# Redesigning a minibinder for phage tail protein E

The target is phage tail protein E from Pseudoroseomonas cervicalis.

Target sequence: MTEHMDDTLTITLPQPVAANGAEYSELTLREPTIGDMIEMMKAKTDLEQTQKLISLCSGLPIPAVSKLPIRVVTQAADFFARFIPPSPPTGAK

Starting binder: MFKNLKNLSPKERRKEILFQRALREYAKSPRKFERLVKAVYEAEEKNPNFTLEELDKLAKKIGVEISTLAFLAFLERMREEEERARQ

A model of the two together, with the target as the first chain:
Amino acid sequence: MTEHMDDTLTITLPQPVAANGAEYSELTLREPTIGDMIEMMKAKTDLEQTQKLISLCSGLPIPAVSKLPIRVVTQAADFFARFIPPSPPTGAK
Amino acid sequence: MFKNLKNLSPKERRKEILFQRALREYAKSPRKFERLVKAVYEAEEKNPNFTLEELDKLAKKIGVEISTLAFLAFLERMREEEERARQ
């Protein structure tokens, strides 16, 4: 069975997040490119990589990403997992 | 028996890896990990918009080191298990 998957995700933020003189009321994520994945992998931890990928795919600066509700970060991580091949069970990063 | 792991979608497999990492972190400092879980539950009850940076600050205050995404996967699993147990 092949499942049709959206290649974008839009999340309306319950409250705007602000950083660098801008305010964001939505998080819109596009499918990551190979270049995004390369930049993400330069970060050393899972969280930093996820923050970087969110920033690259949405345009939000890292400080704004840090202000996202944890439930929103979980949704973003779930979205990206649809496009990333599975890791071994021991989890290398 | 073990062959069902190949049937997991990439999302499901990633969540399982994250959950297993959280179990290893729990084993290192069980009391502090449980304290953080309770503190996050309480914080989200008061403010559903509890943020990523607030989680990091809370973990530092308690003095437990966590992989944040593994911790979030652990919280989701625990909530799902609690909901199923009530039914």

Every structure and binding outcome here is a computed prediction, and nothing has been measured.

## Round 1: alanine in place of Arg14, aspartate in place of Thr51, tyrosine in place of Ile62

Q: In the binder, Arg14 rests on target Ala81, loop residue Thr51 touches target Lys67 and Leu68, and Ile62 has no steady partner. Which way do these edits move binding?

A: Sharply downward, in the prediction. Ala14 and Asp51 still reach Ala81 and Lys67, but binder residues Leu52 and Glu53 lose their backbone hydrogen bonds to the target. Asp51 may unsettle these neighbours, though its effect is not isolated.

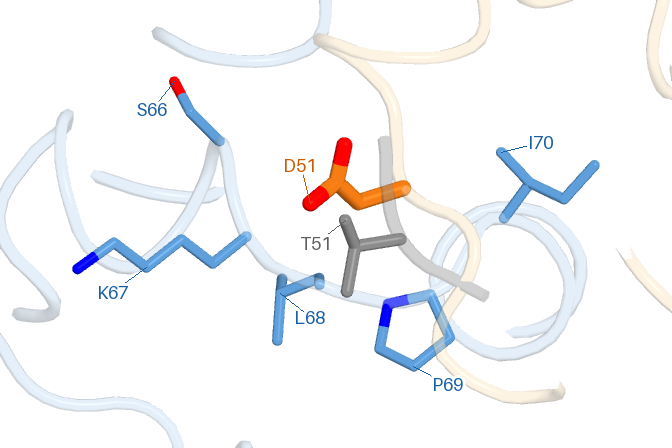
Aspartate (orange) in place of Thr51 (gray), with target residues Ser66 to Ile70 in blue. Only one of the repeated predictions is pictured each time, with dashes for its possible hydrogen bonds; the text follows the consensus of the predictions, so the two can differ.

## Round 2: valine in place of Asn49, glutamate in place of Leu52

Q: Binder Asn49 touches target Pro14. Leu52, in helix 3, nestles against target Leu47, Gln51 and Val73 and bonds backbone to backbone with Leu68. How is affinity affected?

A: Predicted affinity drops steeply, and no reliable binding pose emerges. A likely cause is the cost of burying glutamate's charge in a largely hydrophobic patch.

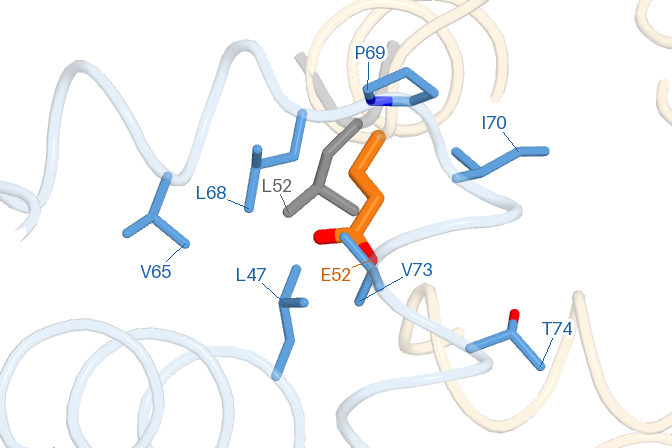
Glutamate in place of Leu52, overlaid on the earlier pose, near target Leu47, Leu68 and Val73.

## Round 3: isoleucine in place of both Pro10 and Glu53, lysine in place of Glu76

Q: Binder Pro10 has no steady contact, Glu53 shares a backbone hydrogen bond with target Ser66, and Glu76 lies near the target's like-charged Asp78. True or false: this variant binds less tightly than the current lead.

A: True, it is predicted to bind far less tightly. Lys76 gains a salt bridge to Asp78, but the backbone bonds to target Ser66 and Leu68 disappear, which probably outweighs it.

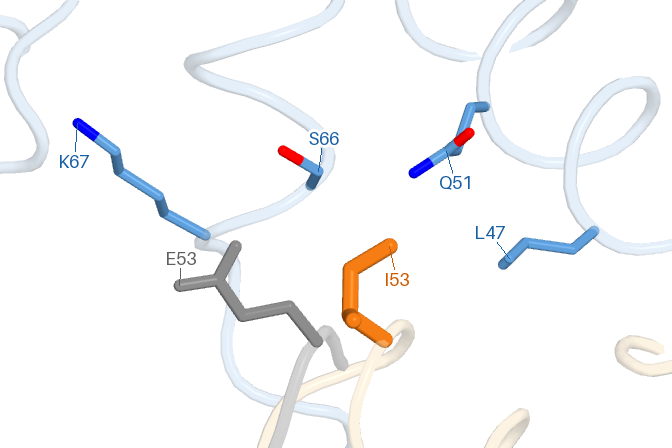
Isoleucine in place of Glu53, near target Ser66 and Lys67.

## Round 4: tryptophan in place of Glu44

Q: Glu44, in binder helix 2, leans on target Ile70 and forms a salt bridge with target Arg71. Does this variant lose affinity?

A: Yes, the computed loss is large. Trp44 still touches Ile70 but cannot pair with Arg71's charge, suggesting that the salt bridge is worth more than added bulk.

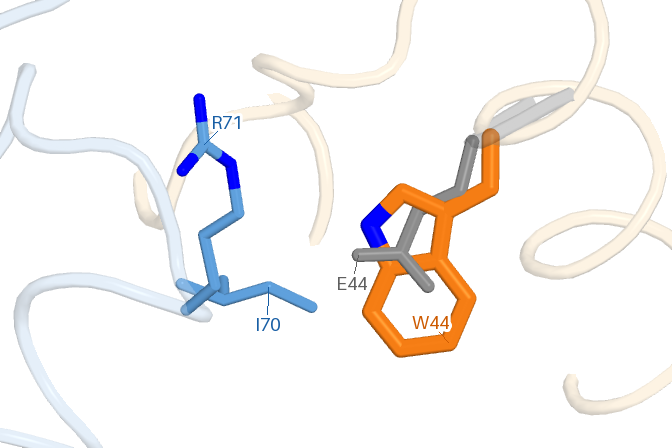
Tryptophan in place of Glu44, beside target Ile70 and Arg71.

## Round 5: phenylalanine in place of Leu52, glutamate in place of Leu72, glutamine in place of Arg79

Q: Binder Leu52 sits against target Leu47, Gln51 and Val73. In helix 4, Leu72 touches target Ile70, and Arg79 lies near target Arg71. Suppose all three change: what happens to binding?

A: It is expected to weaken greatly, and the binder cannot be placed with confidence. Phenylalanine may crowd its site, and glutamate is a poor partner for Ile70, so either could be responsible.

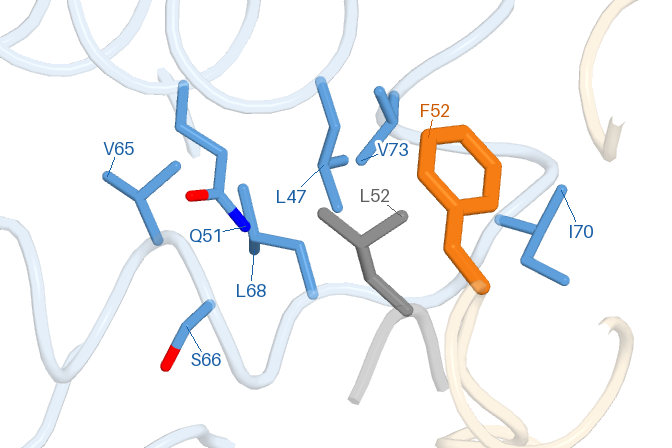
Phenylalanine in place of Leu52, among target Leu47, Gln51 and Val73.

## Round 6: tyrosine in place of Lys11

Q: Lys11, in binder helix 1, lies against target Asp78. Does tyrosine here reduce affinity?

A: No, it raises predicted affinity, and this variant becomes the current lead. Tyr11 keeps the Asp78 contact and also reaches target Ala81. Its broad ring plausibly covers this helix surface better than a thin, flexible lysine.

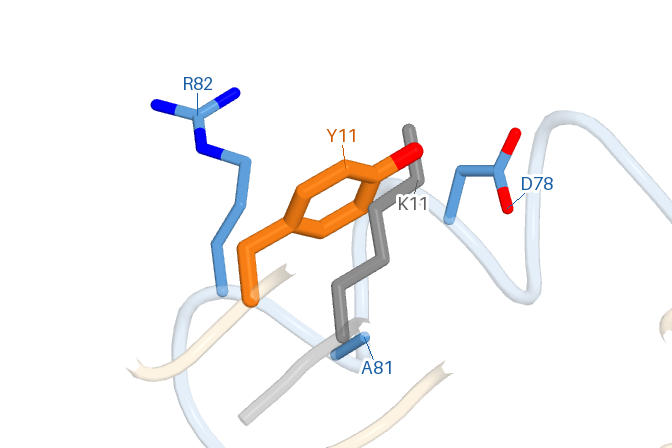
Tyrosine in place of Lys11, with target Asp78, Ala81 and Arg82.

## Round 7: leucine in place of Val40, glutamate in place of Pro48, threonine in place of Leu69

Q: Binder Val40 grazes target Ile70, and Pro48 brushes target Pro69 and Arg71. Binder Leu69 touches target Thr50 and Ala77, while its backbone bonds to target Asp46. Which direction does binding move?

A: Far downward in the model, with no dependable pose. Threonine, branched close to the backbone, may suit helix 4 poorly, but there are no reliable contacts to explain the loss.

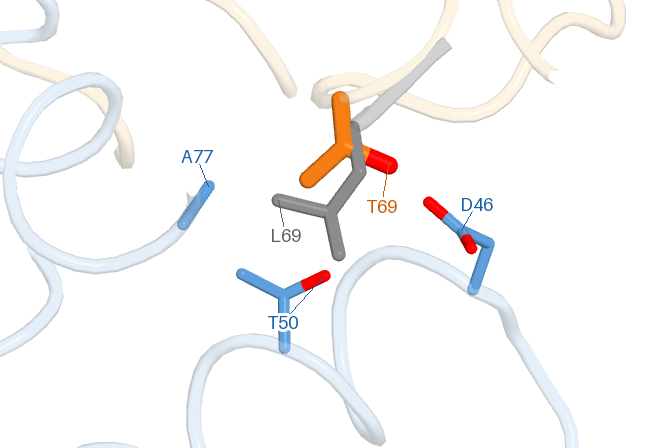
Threonine in place of Leu69, overlaid on the earlier pose, with target Asp46, Thr50 and Ala77.

## Round 8: glutamine in place of Asn49, threonine in place of Ser67, proline in place of Leu69

Q: Binder Asn49 touches target Pro14, while binder Ser67 and Leu69 both meet target Asp46. What is the effect on affinity?

A: Modelled affinity falls heavily, and the pose becomes uncertain. Proline has no backbone NH to donate, so it may break the hydrogen bond to Asp46, although the other edits could contribute.

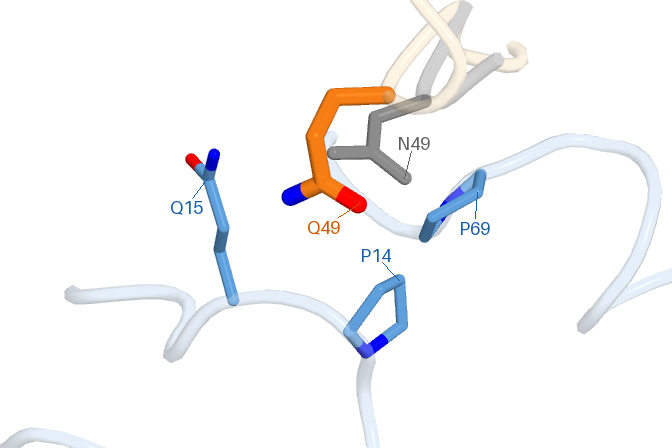
Glutamine in place of Asn49, near target Pro14, Gln15 and Pro69.

## Round 9: methionine in place of Arg14

Q: Arg14, in binder helix 1, contacts target Ala81. True or false: the methionine variant binds less tightly than the current lead.

A: True, predicted binding is weaker. Met14 keeps Ala81 and adds target Pro86, so the contacts do not explain the decline. Perhaps this position prefers a polar side chain.

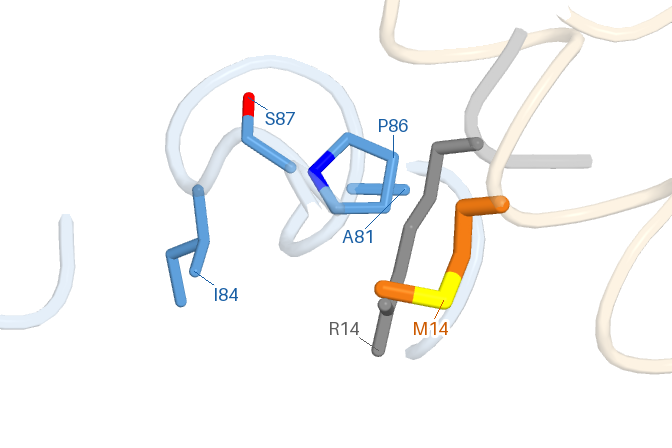
Methionine in place of Arg14, near target Ala81 and Pro86.

## Round 10: proline in place of Val40, arginine in place of Glu44

Q: Binder Val40 only skims target Ile70, while Glu44 pairs with target Arg71. Does this variant lose affinity?

A: Yes, it is predicted to lose a great deal, and no convincing pose remains. Arg44 would put a positive charge beside Arg71, and proline could distort helix 2.

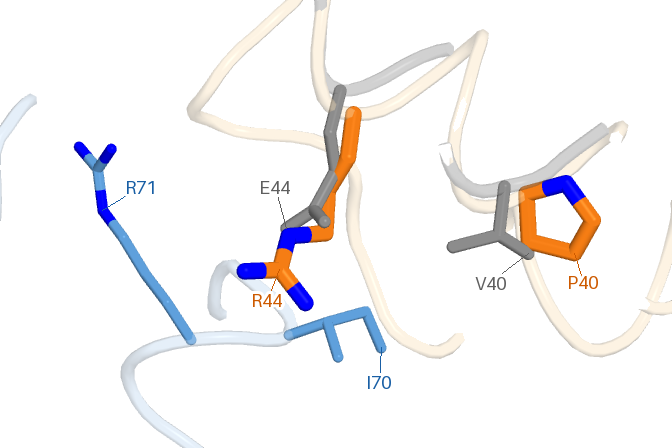
Arginine in place of Glu44 and proline in place of Val40, with target Ile70 and Arg71.

## Round 11: alanine in place of Arg13, phenylalanine in place of Thr51, arginine in place of Ser67

Q: In the binder, Arg13 touches target Pro86, Thr51 meets target Lys67 and Leu68, and Ser67 sits against target Asp46. If these edits go in, what happens to binding?

A: It is expected to weaken severely, with no trustworthy pose. Large side chains at the two loop positions may obstruct a close approach, but the cause is unresolved.

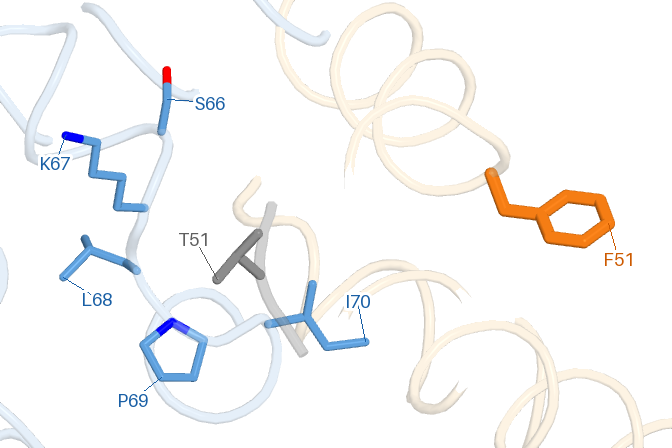
Phenylalanine in place of Thr51, overlaid on the earlier pose, near target Lys67 and Leu68.

## Round 12: lysine in place of Arg13

Q: Arg13, in binder helix 1, rests against target Pro86. Does lysine reduce affinity?

A: No, computed affinity stays about the same, and the edit is not kept. Lys13 has no steady target contact, which suggests that arginine's touch on Pro86 contributes little.

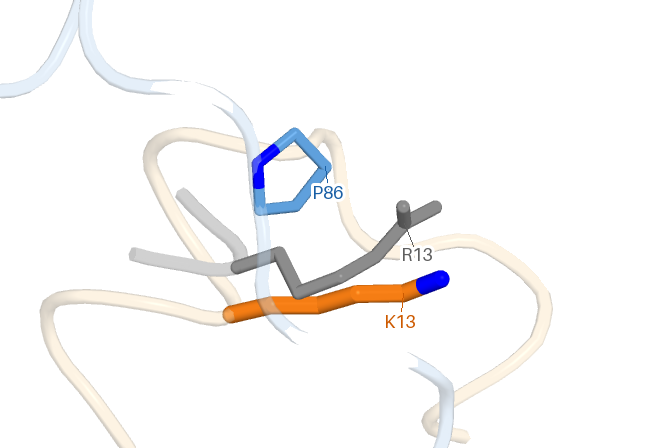
Lysine in place of Arg13, with target Pro86.

## Round 13: glutamine in place of Phe50, isoleucine in place of Leu55, methionine in place of Leu69

Q: Binder Phe50 and Leu55 both press on target Ile70, with Phe50 also bonding to its backbone. Binder Leu69 meets target Asp46, Thr50 and Ala77. Which way does binding move?

A: Steeply downward, as modelled, leaving the pose in doubt. Trading an aromatic ring for a polar amide and reshaping position 55 may spoil the hydrophobic cover over Ile70.

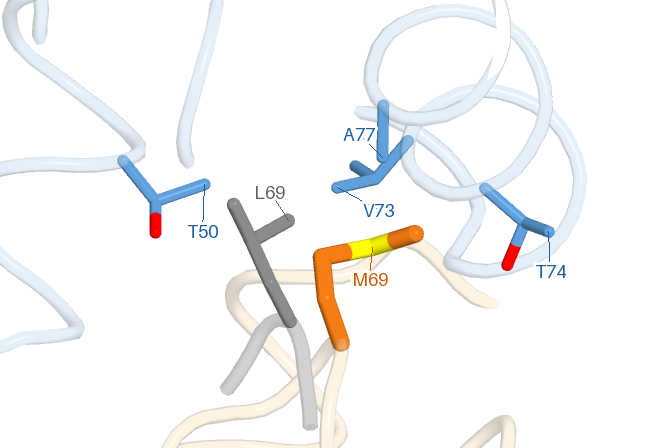
Methionine in place of Leu69, overlaid on the earlier pose, near target Thr50 and Ala77.

## Round 14: serine in place of Thr51, arginine in place of Leu69

Q: Binder Thr51 touches target Lys67 and Leu68. Binder Leu69 lies on target Thr50 and Ala77, with its backbone bonded to Asp46. How does this pair affect affinity?

A: Predicted affinity increases, and both edits join the current lead. Ser51 retains only the Lys67 contact. Arg69 keeps the backbone bond, adding a salt bridge to Asp46 and a hydrogen bond to target Gln49. These polar links are a plausible explanation, though serine's share cannot be separated.

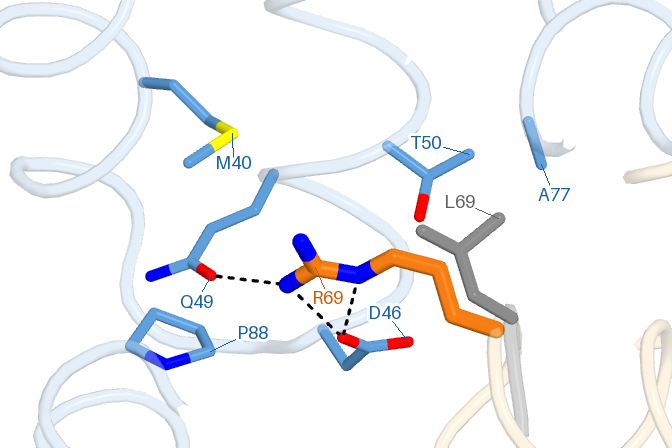
Arginine in place of Leu69, with target Asp46, Gln49 and Thr50.

## Round 15: glutamate in place of Arg14, methionine in place of Leu55

Q: Binder Arg14 now touches target Ala81 and Ile84, bonding to the latter's backbone, and Leu55 contacts target Ile70. True or false: this variant binds less tightly.

A: False, modelled binding is roughly equal, and the current lead stays. Glu14 keeps Ala81 and trades Ile84 for a hydrogen bond to target Ser87, while Met55 still covers Ile70. Each seems to supply a comparable interaction.

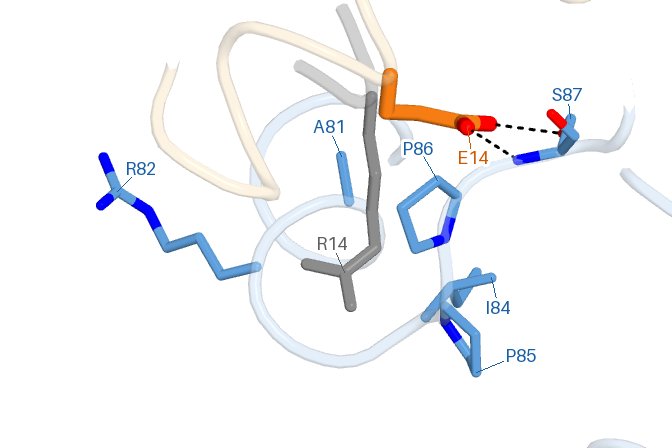
Glutamate in place of Arg14, near target Ala81, Ile84 and Ser87.

## Round 16: phenylalanine in place of Pro10, valine in place of Thr68, tyrosine in place of Phe74

Q: Binder Pro10 and Phe74 have no steady target partners. Thr68, in helix 4, touches target Asp46 and bonds to it through the backbone. Does this variant lose affinity?

A: No, it gains predicted affinity, and all three edits are carried forward. Phe10 lies against target Pro85 and Pro86, Val68 keeps the backbone bond and meets target Leu47, and Tyr74 makes no steady contact. Aromatic rings sit well on prolines and valine suits leucine, so either new contact could help.

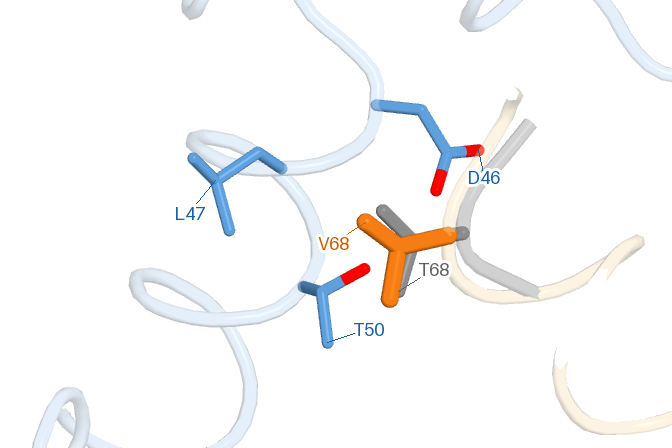
Valine in place of Thr68, with target Asp46, Leu47 and Thr50.

## Round 17: glutamate in place of Ile17, leucine in place of Arg21, asparagine in place of Glu76

Q: In the binder, Ile17 touches target Pro86, Arg21 forms a salt bridge with target Asp46, and Glu76 sits near target Asp78. Suppose these edits are made: how does binding respond?

A: It is expected to weaken. Glu17 bonds to the backbone of target Ser87 and Asn76 touches target Thr74, but Leu21 loses the salt bridge, which may outweigh both gains.

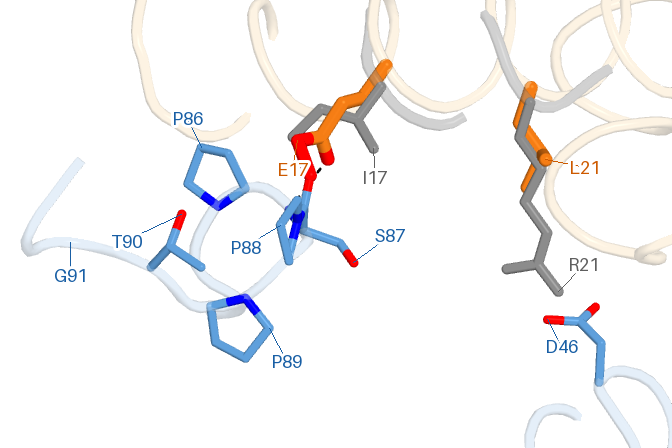
Glutamate in place of Ile17 and leucine in place of Arg21, with target Asp46, Pro86 and Ser87.

## Round 18: methionine in place of Arg21

Q: Arg21 reaches from binder helix 1 to pair with target Asp46. Does this edit alone reduce affinity?

A: Yes, it reduces computed affinity. Met21 finds no steady partner, and some packing shifts elsewhere. As an isolated edit, it strengthens the inference that the positive charge matters here.

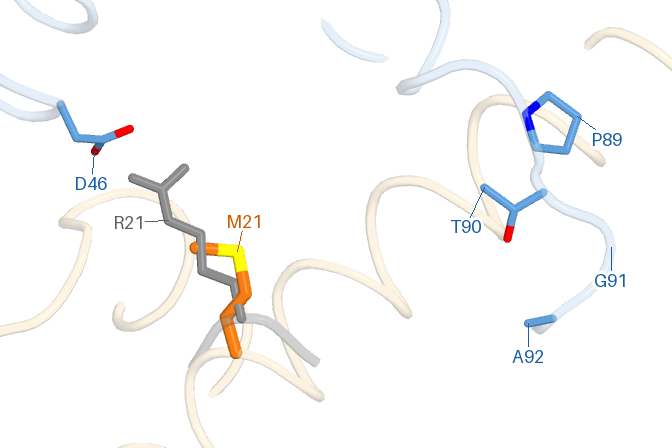
Methionine in place of Arg21, with target Asp46 and Pro89 to Ala92.

## Round 19: aspartate in place of Ile17

Q: Ile17, in binder helix 1, leans on target Pro86. Which direction does binding move?

A: Predicted binding stays essentially flat, so the edit is not kept. Asp17 gives up Pro86 for a hydrogen bond to the backbone of target Ser87, apparently an even trade.

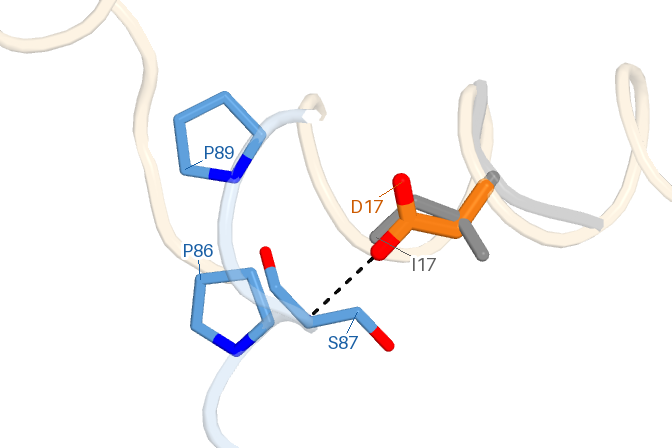
Aspartate in place of Ile17, with target Pro86, Ser87 and Pro89.

## The final design

The best design comes from round 16 and is predicted to bind far better than the start. Its new residues are Phe10, Tyr11, Ser51, Val68, Arg69 and Tyr74.

Final binder: MFKNLKNLSFYERRKEILFQRALREYAKSPRKFERLVKAVYEAEEKNPNFSLEELDKLAKKIGVEISVRAFLAYLERMREEEERARQ

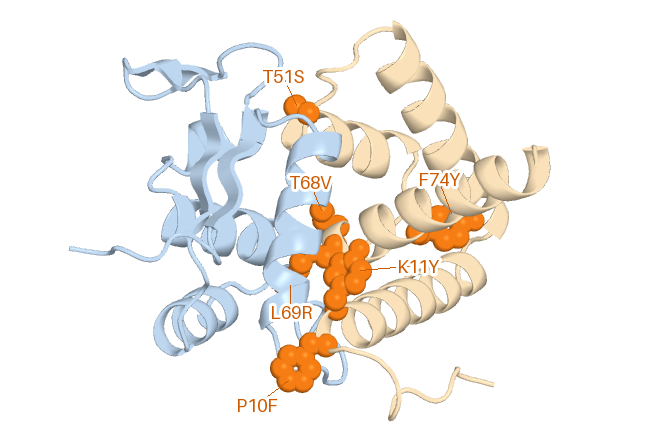
The final complex, with the target pale blue, the binder pale orange and side chains that differ from the start as orange spheres.

## What this target wants from a binder

The predictions favor a hydrophobic centre secured by backbone hydrogen bonds. Binder Phe50, Leu55 and Leu72 cover target Ile70, and binder Leu52 fits against target Leu47 and Val73. Binder positions 50, 52 and 53 bond to the target backbone at Ile70, Leu68 and Ser66.

Around that centre, they favor complementary charges. Single edits support an acid at binder position 44, facing target Arg71, and arginine at 21, facing target Asp46. Binder Arg69 also pairs with Asp46, though its benefit is seen only alongside Ser51.

Aromatic side chains appear useful on binder helix 1: tyrosine at 11 against target Asp78 and Ala81, and possibly phenylalanine at 10 against target Pro85 and Pro86. Binder positions 13 and 17 tolerate some change, and 14 seems to accept either charge better than methionine.

The predictions argue against removing the salt bridges at binder positions 21 and 44. With less certainty, because the edits come in groups, they also disfavor polar or oversized side chains in the hydrophobic centre, proline at helix positions 40 and 69, and anything that disturbs the backbone bonds along binder residues 50 to 53.